The target was a GNAT family N-acetyltransferase from Xanthomonadaceae, possibly a single domain of the full protein.

Target sequence: MKITTTSQVMIEDLAYLARRMRPDEIEQDLAMTGMSEYDPDQAILKMASVYGPKFLILADNTPVVAGGFWQVRPGVWEGWQLGTMDGWDKAWWHITRVTRRLNDRMLAEPGVHRLQLYGLAGREKTFEWYERSLGYTREATLRRYCANGADAILFSRVKEAG

The site was a mostly helical surface displaying tryptophans and arginines, and the binder was a nanobody, numbered here sequentially along its chain.

Starting nanobody: EVQLVESGGGLVQPGGSLRLSCAASGFTVSNYDMAWFRQAPGKEREFVAESKRNGFTLYGASVVGRFTMSRDDSKNTVYLQMNSLRAEDTAVYYCAAIEEIEDFTIRLYWGQGTLVTVSS

The two are predicted to dock like this:
């Protein structure tokens, strides 16, 4: 299996991933949108409109994960990611290495003081990955945050003033 | 010439321990991120552990809490201490040096591997 990484993320890559998205990411999407059924076209459009640093990981020239950051406000960035179950099973190390390095670079940028991300409450394996592998700290429970009324958990990495 | 030579593999009972060594030549270990992978028969190579130059160590979910990766820069060597071994840990273990080329692209330099058999 050959793993490659690129900063060029095309809409066709996003379409491939959105149509094959991991079940737990679909569950989060439904919670956040409030829809009764997952609509990959809406997910594609949302991700295609994101402005900020991006990455794509391919296994044997097939997209397995895309991710990046978008700017909430000057100095504050929020992470996003989508991927396939098979891709995570085959490429966990590459995904983790790229994602951790992107987070480290982003926080090191002058003028950046906060990175954040959240997940639907109950996604404990993902939360362990955020904390143990990406270096995030659990900051808060966002009560009734999702469109369907479910809670989300907020994680952050904050640069110390220096 | 870049070379990585693993040693320390062997037969061990479940619950036992082994320490793997990876001696490097042709480059300086302290300048590179180093990793351990393993490959069981009929399976793809699986990530085990990575030690970054800056001291951060990353472990695969199946080994976290049981395995510890370390470095000895004076001997140009990395180690994998494997404790609480299980049958599913049976594999050929490979040492790797990680070279970054550009934009998250990497090149891996592999050793020849050392066999670990956990027999119950």
């Amino acid at each position: 299996m050959k793993i490659t990484t690129t900063s060029q993320v095309m809409i066709e890559d996003l379409a491939y991933l959105a149509r094959r998205m991991r079940p737990d990411e679909i569950e989060q999407d439904l919670a956040m949108t409030g829809m009764s059924e997952y609509d990959p076209d809406q997910a594609i459009l949302k991700m295609a409109s994101v402005y900020g640093p991006k990455f794509l990981i391919l296994a044997d020239n097939t997209p397995v994960v895309a991710g990046g950051f978008w700017q909430v406000r000057p100095g504050v960035w929020e992470g996003w990611q989508l991927g396939t179950m098979d891709g995570w099973d085959k490429a966990w190390w590459h995904i983790t290495r790229v994602t951790r390095r992107l987070n480290d670079r982003m926080l090191a940028e002058p003028g950046v003081h906060r990175l954040q991300l959240y997940g639907l409450a109950g996604r404990e394996k993902t939360f362990e990955w955020y904390e143990r592998s990406l270096g995030y700290t659990r900051e808060a429970t966002l009560r009734r945050y999702c469109a369907n009324g479910a809670d989300a958990i907020l994680f952050s990495r904050v640069k110390e003033a220096g | 010439e870049v070379q990585l030579v693993e040693s320390g593999g062997g037969l061990v009972q479940p619950g036992g321990s082994l320490r793997l060594s990876c001696a490097a030549s042709g480059f300086t270990v302290s300048n590179y991120d180093m990793a351990w992978f393993r490959q069981a028969p009929g399976k793809e190579r699986e990530f085990v552990a990575e030690s970054k130059r800056n001291g951060f160590t990353l472990y695969g979910a199946s080994v976290v809490g049981r395995f510890t990766m370390s470095r000895d820069d004076s001997k140009n060597t990395v180690y994998l201490q494997m404790n609480s071994l299980r049958a599913e840990d049976t594999a050929v273990y490979y040492c790797a040096a990680i070279e970054e080329i550009e934009d998250f692209t990497i090149r891996l330099y592999w050793g020849q591997g050392t066999l670990v058999t956990v027999s119950s």

Every structure and every effect on binding came from computational prediction, and none was measured.

At the outset, the nanobody surrounded target W93 with framework residues F37 and F47, E50 of CDR2, and I98, I106 and L108 of CDR3. Its D33, E50 and E100 formed salt bridges with target R97. Each round introduced one or two changes into the parent sequence, meaning the best nanobody so far.

Round 1 made M34V+G55N, and the variant was predicted to bind more tightly. Neither position 34 in CDR1 nor position 55 in CDR2 touched the target consistently, before or after, so the contacts did not explain the gain. Both changes entered the parent sequence.

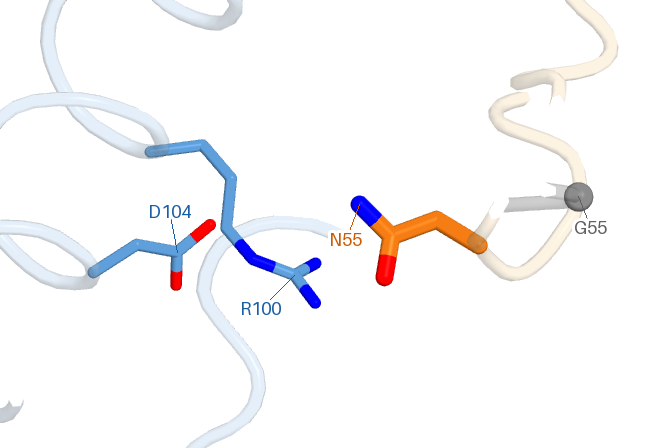
G55N near target R100 and D104, with the old residue in gray, the new one in orange and target residues in blue. Here and below, any dashes link polar atoms that lie close in one sampled model; the text counts only contacts that most of the models share.

Round 2 tried E100Y, which made predicted binding far weaker. In the parent, this CDR3 glutamate formed salt bridges with target R97 and R101. The variant could not be placed reliably on the target, but losing a negative charge between two arginines was a plausible cause.

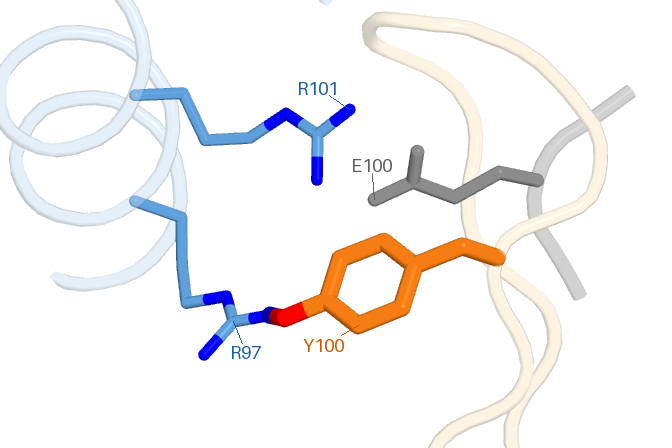
E100Y beside target R97 and R101.

With L58Y+L108T in round 3, the nanobody was expected to bind much more weakly. L58 in CDR2 had rested against target W92, T96 and S133, while L108 only grazed target W93. No dependable pose emerged. Tyrosine may have been too bulky at position 58, though the two effects could not be separated.

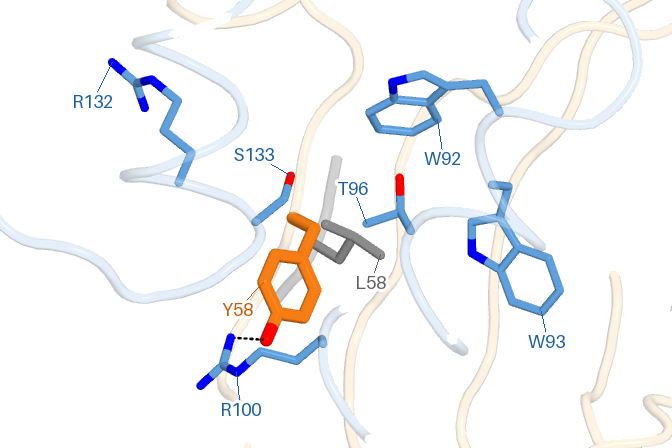
L58Y among target W92, W93, T96, R100, R132 and S133.

Round 4 introduced I98Y, and predicted binding weakened sharply. The isoleucine had lain against target W93 and R97. The variant's placement was uncertain, so it was only an inference that a large ring did not fit that space.

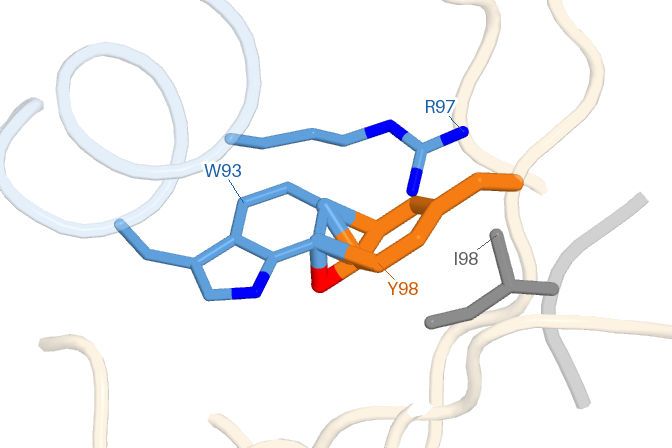
I98Y next to target W93 and R97.

D33I, in round 5, was predicted to bind far more weakly. It removed the CDR1 carboxylate that paired with target R97, and no trustworthy complex resulted. A hydrocarbon side chain cannot balance an arginine's charge, which probably mattered here.

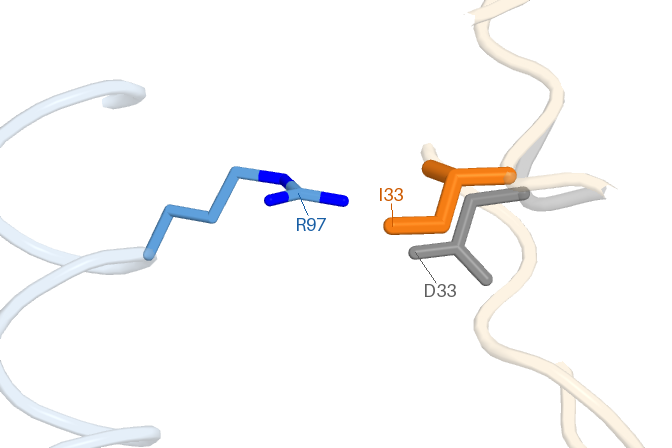
D33I laid onto the parent's pose, with target R97.

Round 6 tested K52D in CDR2, giving tighter predicted binding and a new parent sequence. The lysine had held a positive charge close to target R97, whereas the aspartate formed a salt bridge with target R100. Trading repulsion for attraction apparently outweighed the costs: D52 lay near the acidic target D104, binder E50 stopped packing against target W93, and binder D103 lost a salt bridge to target R105.

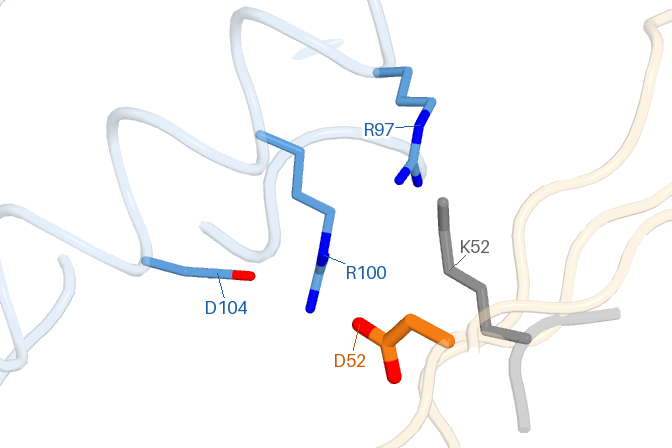
K52D with target R97, R100 and D104.

In round 7, F104Y+L108Y was predicted to bind much more weakly. F104 in CDR3 had nestled among target T5, V98, R101, L102 and R105, and tyrosine lost the contacts with V98 and R101. Binder Y108 met target W93 more fully than leucine had. A hydroxyl may have been unwelcome in the largely nonpolar surroundings of position 104, but either change could have been responsible.

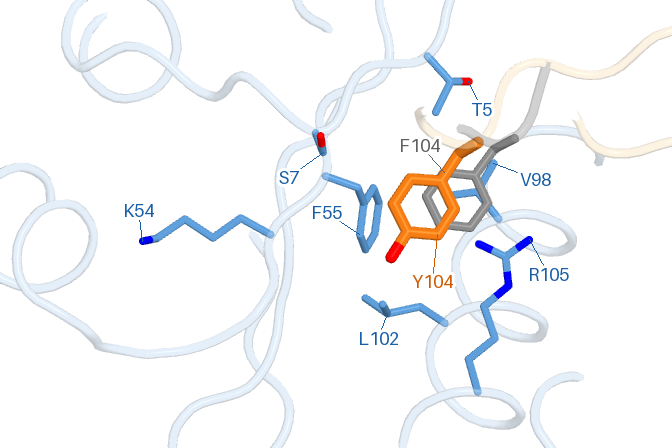
F104Y among target residues including T5, V98, L102 and R105.

Round 8 returned to E100Y, now in the parent carrying D52, and predicted binding was weaker. The glutamate had paired with target R97, R101 and R105. Tyrosine packed against and hydrogen-bonded to the first two, while binder F104 lost touch with target R101. Neutral hydrogen bonds seemed a poor substitute for salt bridges.

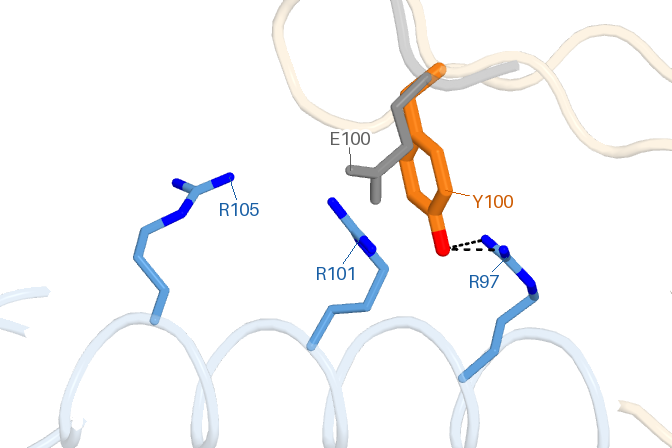
E100Y facing target R97, R101 and R105.

Round 9 reversed the same charge with E100K, and this variant was also expected to bind more weakly. The salt bridges gave way to a positive charge near target R101, and binder F104 again lost its contact with that arginine. Binder E50 regained its packing on target W93, evidently without compensating. Taken together, the variants at position 100 suggested a need for an acid.

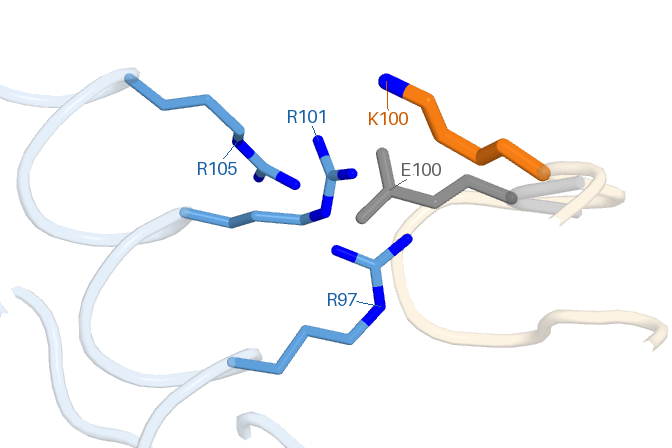
E100K facing target R97, R101 and R105.

D33S+I98L followed in round 10 and weakened predicted binding. Serine only brushed target R97, where aspartate had supplied both packing and a salt bridge. Leucine kept the contacts with target W93 and R97, and binder I106 gained one with R97. The missing salt bridge was the likelier cause, although neither change was tested alone.

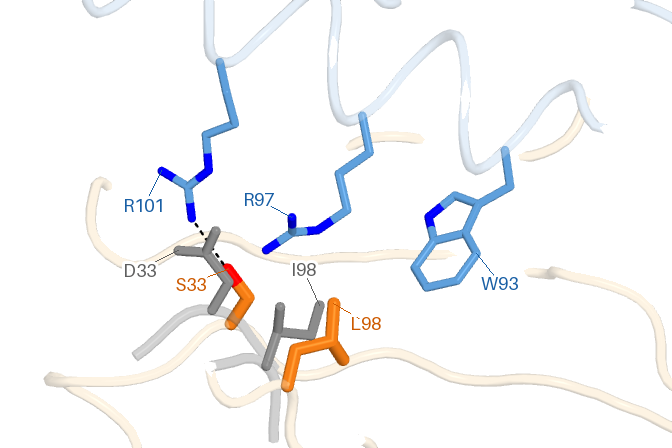
D33S and I98L with target W93, R97 and R101.

Round 11 made D103Y in CDR3, leaving predicted binding about the same. The aspartate had scarcely reached target T5, while tyrosine lay along target T5, T6 and S7 and hydrogen-bonded to the backbone of target K54. These additional contacts brought no clear benefit, and the change was not kept.

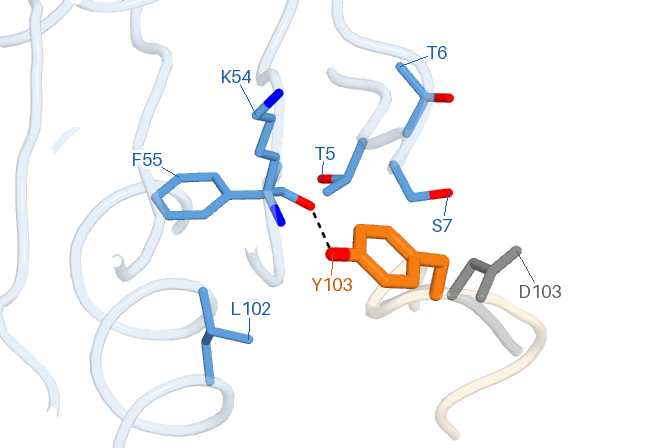
D103Y near target T5, T6, S7, K54, F55 and L102.

In round 12, D52W was predicted to bind more tightly and became the parent sequence. The aspartate's salt bridge to target R100 disappeared, as did its unfavorable proximity to target D104. Tryptophan instead packed against target R97, R100 and R101, and binder E50 recovered its packing on target W93. An indole ring can lie against arginine side chains and make cation–π interactions, which may explain why it outperformed the acid, itself an improvement on lysine.

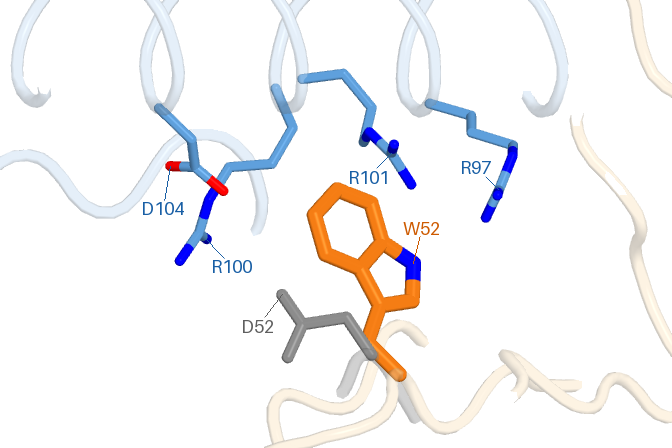
D52W with target R97, R100, R101 and D104.

Round 13 brought D33E+F104W, with essentially no effect on predicted binding. Glutamate preserved the salt bridges that D33 now made with target R97 and R101, and tryptophan touched the same target residues as F104. Binder L58 and I98 lost contact with target W92 and R97, respectively. Conserving charge and aromatic character seemed to make the pair tolerable, but the parent was retained.

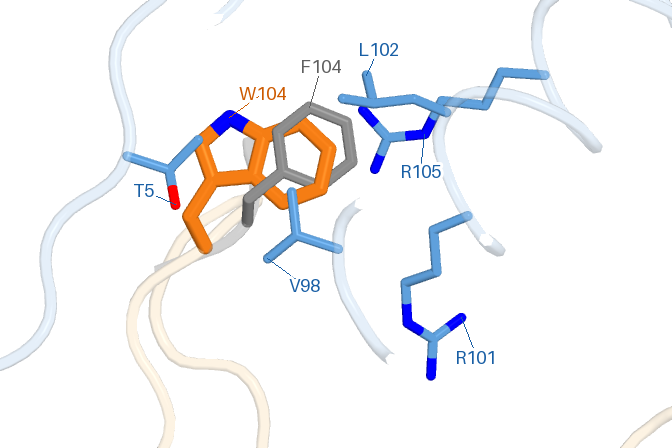
F104W among target T5, V98, R101, L102 and R105.

D103W, in round 14, was predicted to bind about as tightly as the parent and was not adopted. A glancing contact with target T5 was replaced by packing against target R105. As with tyrosine, the result suggested that this position contributed little.

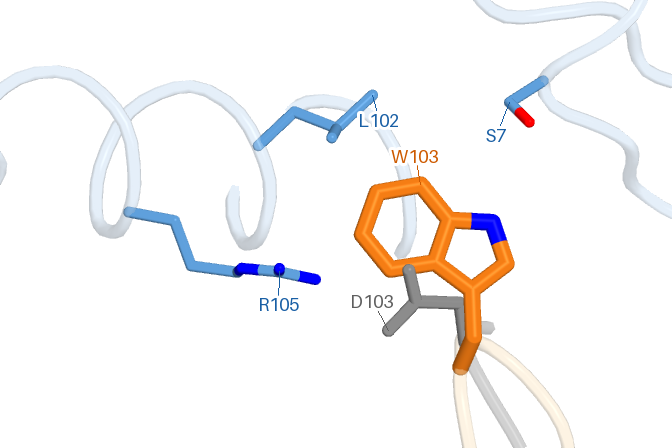
D103W near target S7, L102 and R105.

Round 15 tried R53K in CDR2, and modelled binding hardly moved. The arginine had sat near the like-charged target R101, while lysine made no lasting contact. Any repulsion there was presumably mild, and R53 stayed.

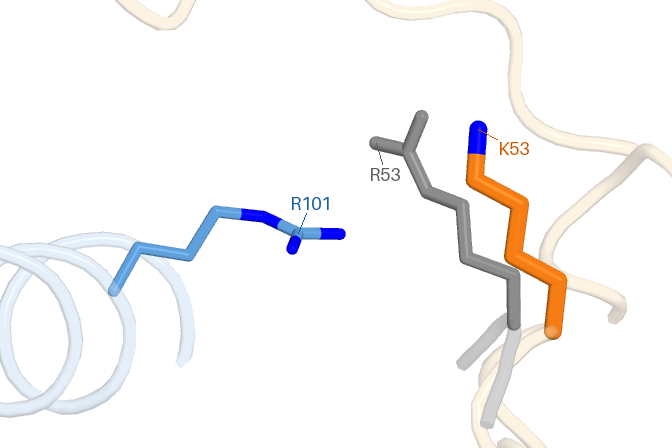
R53K with target R101.

With F56L in round 16, the nanobody was predicted to bind more weakly. This CDR2 phenylalanine had spanned target R100 and S133, but leucine reached only R100, and binder L58 lost its contact with target W92. The broader ring probably covered this surface better.

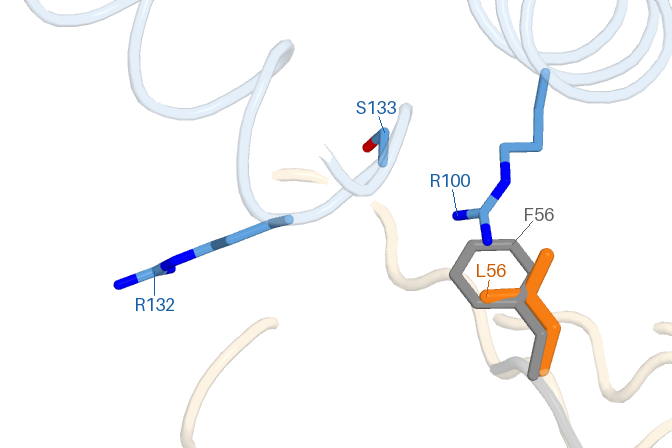
F56L beside target R100, R132 and S133.

Round 17 made D33L+F104Y, for which predicted binding was far weaker. The changes removed the acid paired with target R97 and R101 and added a hydroxyl to the ring lying against target V98 and L102. The variant had no reliable pose. Both changes echoed earlier losses, and their shares could not be assigned.

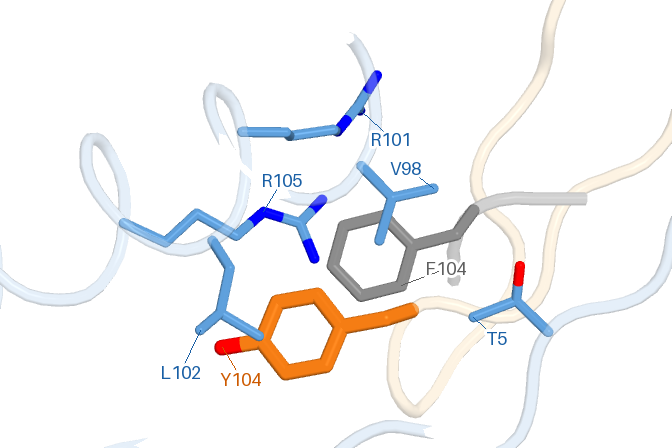
F104Y with target T5, V98, R101, L102 and R105.

The best design was therefore the one from round 12, which differed from the start by M34V+K52W+G55N. It was predicted to bind far more tightly than the starting nanobody, with moderate confidence in the modelled interface.

Final nanobody: EVQLVESGGGLVQPGGSLRLSCAASGFTVSNYDVAWFRQAPGKEREFVAESWRNNFTLYGASVVGRFTMSRDDSKNTVYLQMNSLRAEDTAVYYCAAIEEIEDFTIRLYWGQGTLVTVSS

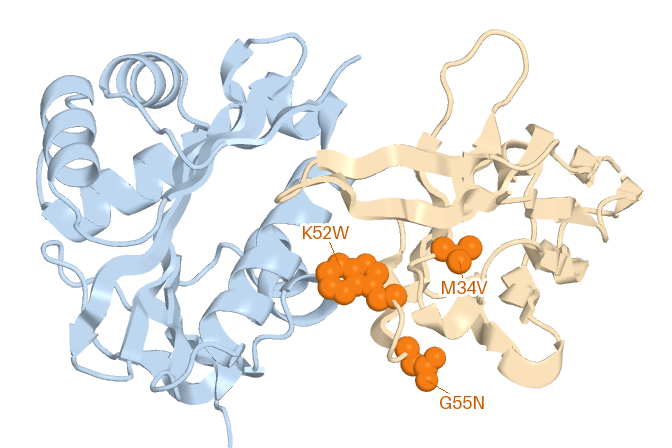
The final complex, with the target in pale blue, the nanobody in pale orange and side chains that differ from the start as orange spheres.

Overall, the predictions favored a binder that met this target's arginines with both acids and aromatic rings. Acids at binder positions 33, 50 and 100 engaged the target's R97 and R101, while tryptophan was the best residue tried at 52, lying across target R97, R100 and R101. Phenylalanine was preferred to leucine at 56. At 104, phenylalanine suited the patch around target V98 and L102, and tryptophan was tolerated alongside D33E. Binder F37, F47, L58, I98 and I106 gave target W92 and W93 a hydrophobic cover, although positions 37, 47 and 106, like 50, were never varied.

The predictions argued against removing the acid at binder position 33 or 100, placing lysine at 52, or putting tyrosine at 98. Tyrosine at 58 or 104 and replacements of L108 were also suspect, but were seen only in paired changes. Aromatic residues at 103 added contacts without improving predicted binding, so where a contact lay appeared to matter more than simply making another.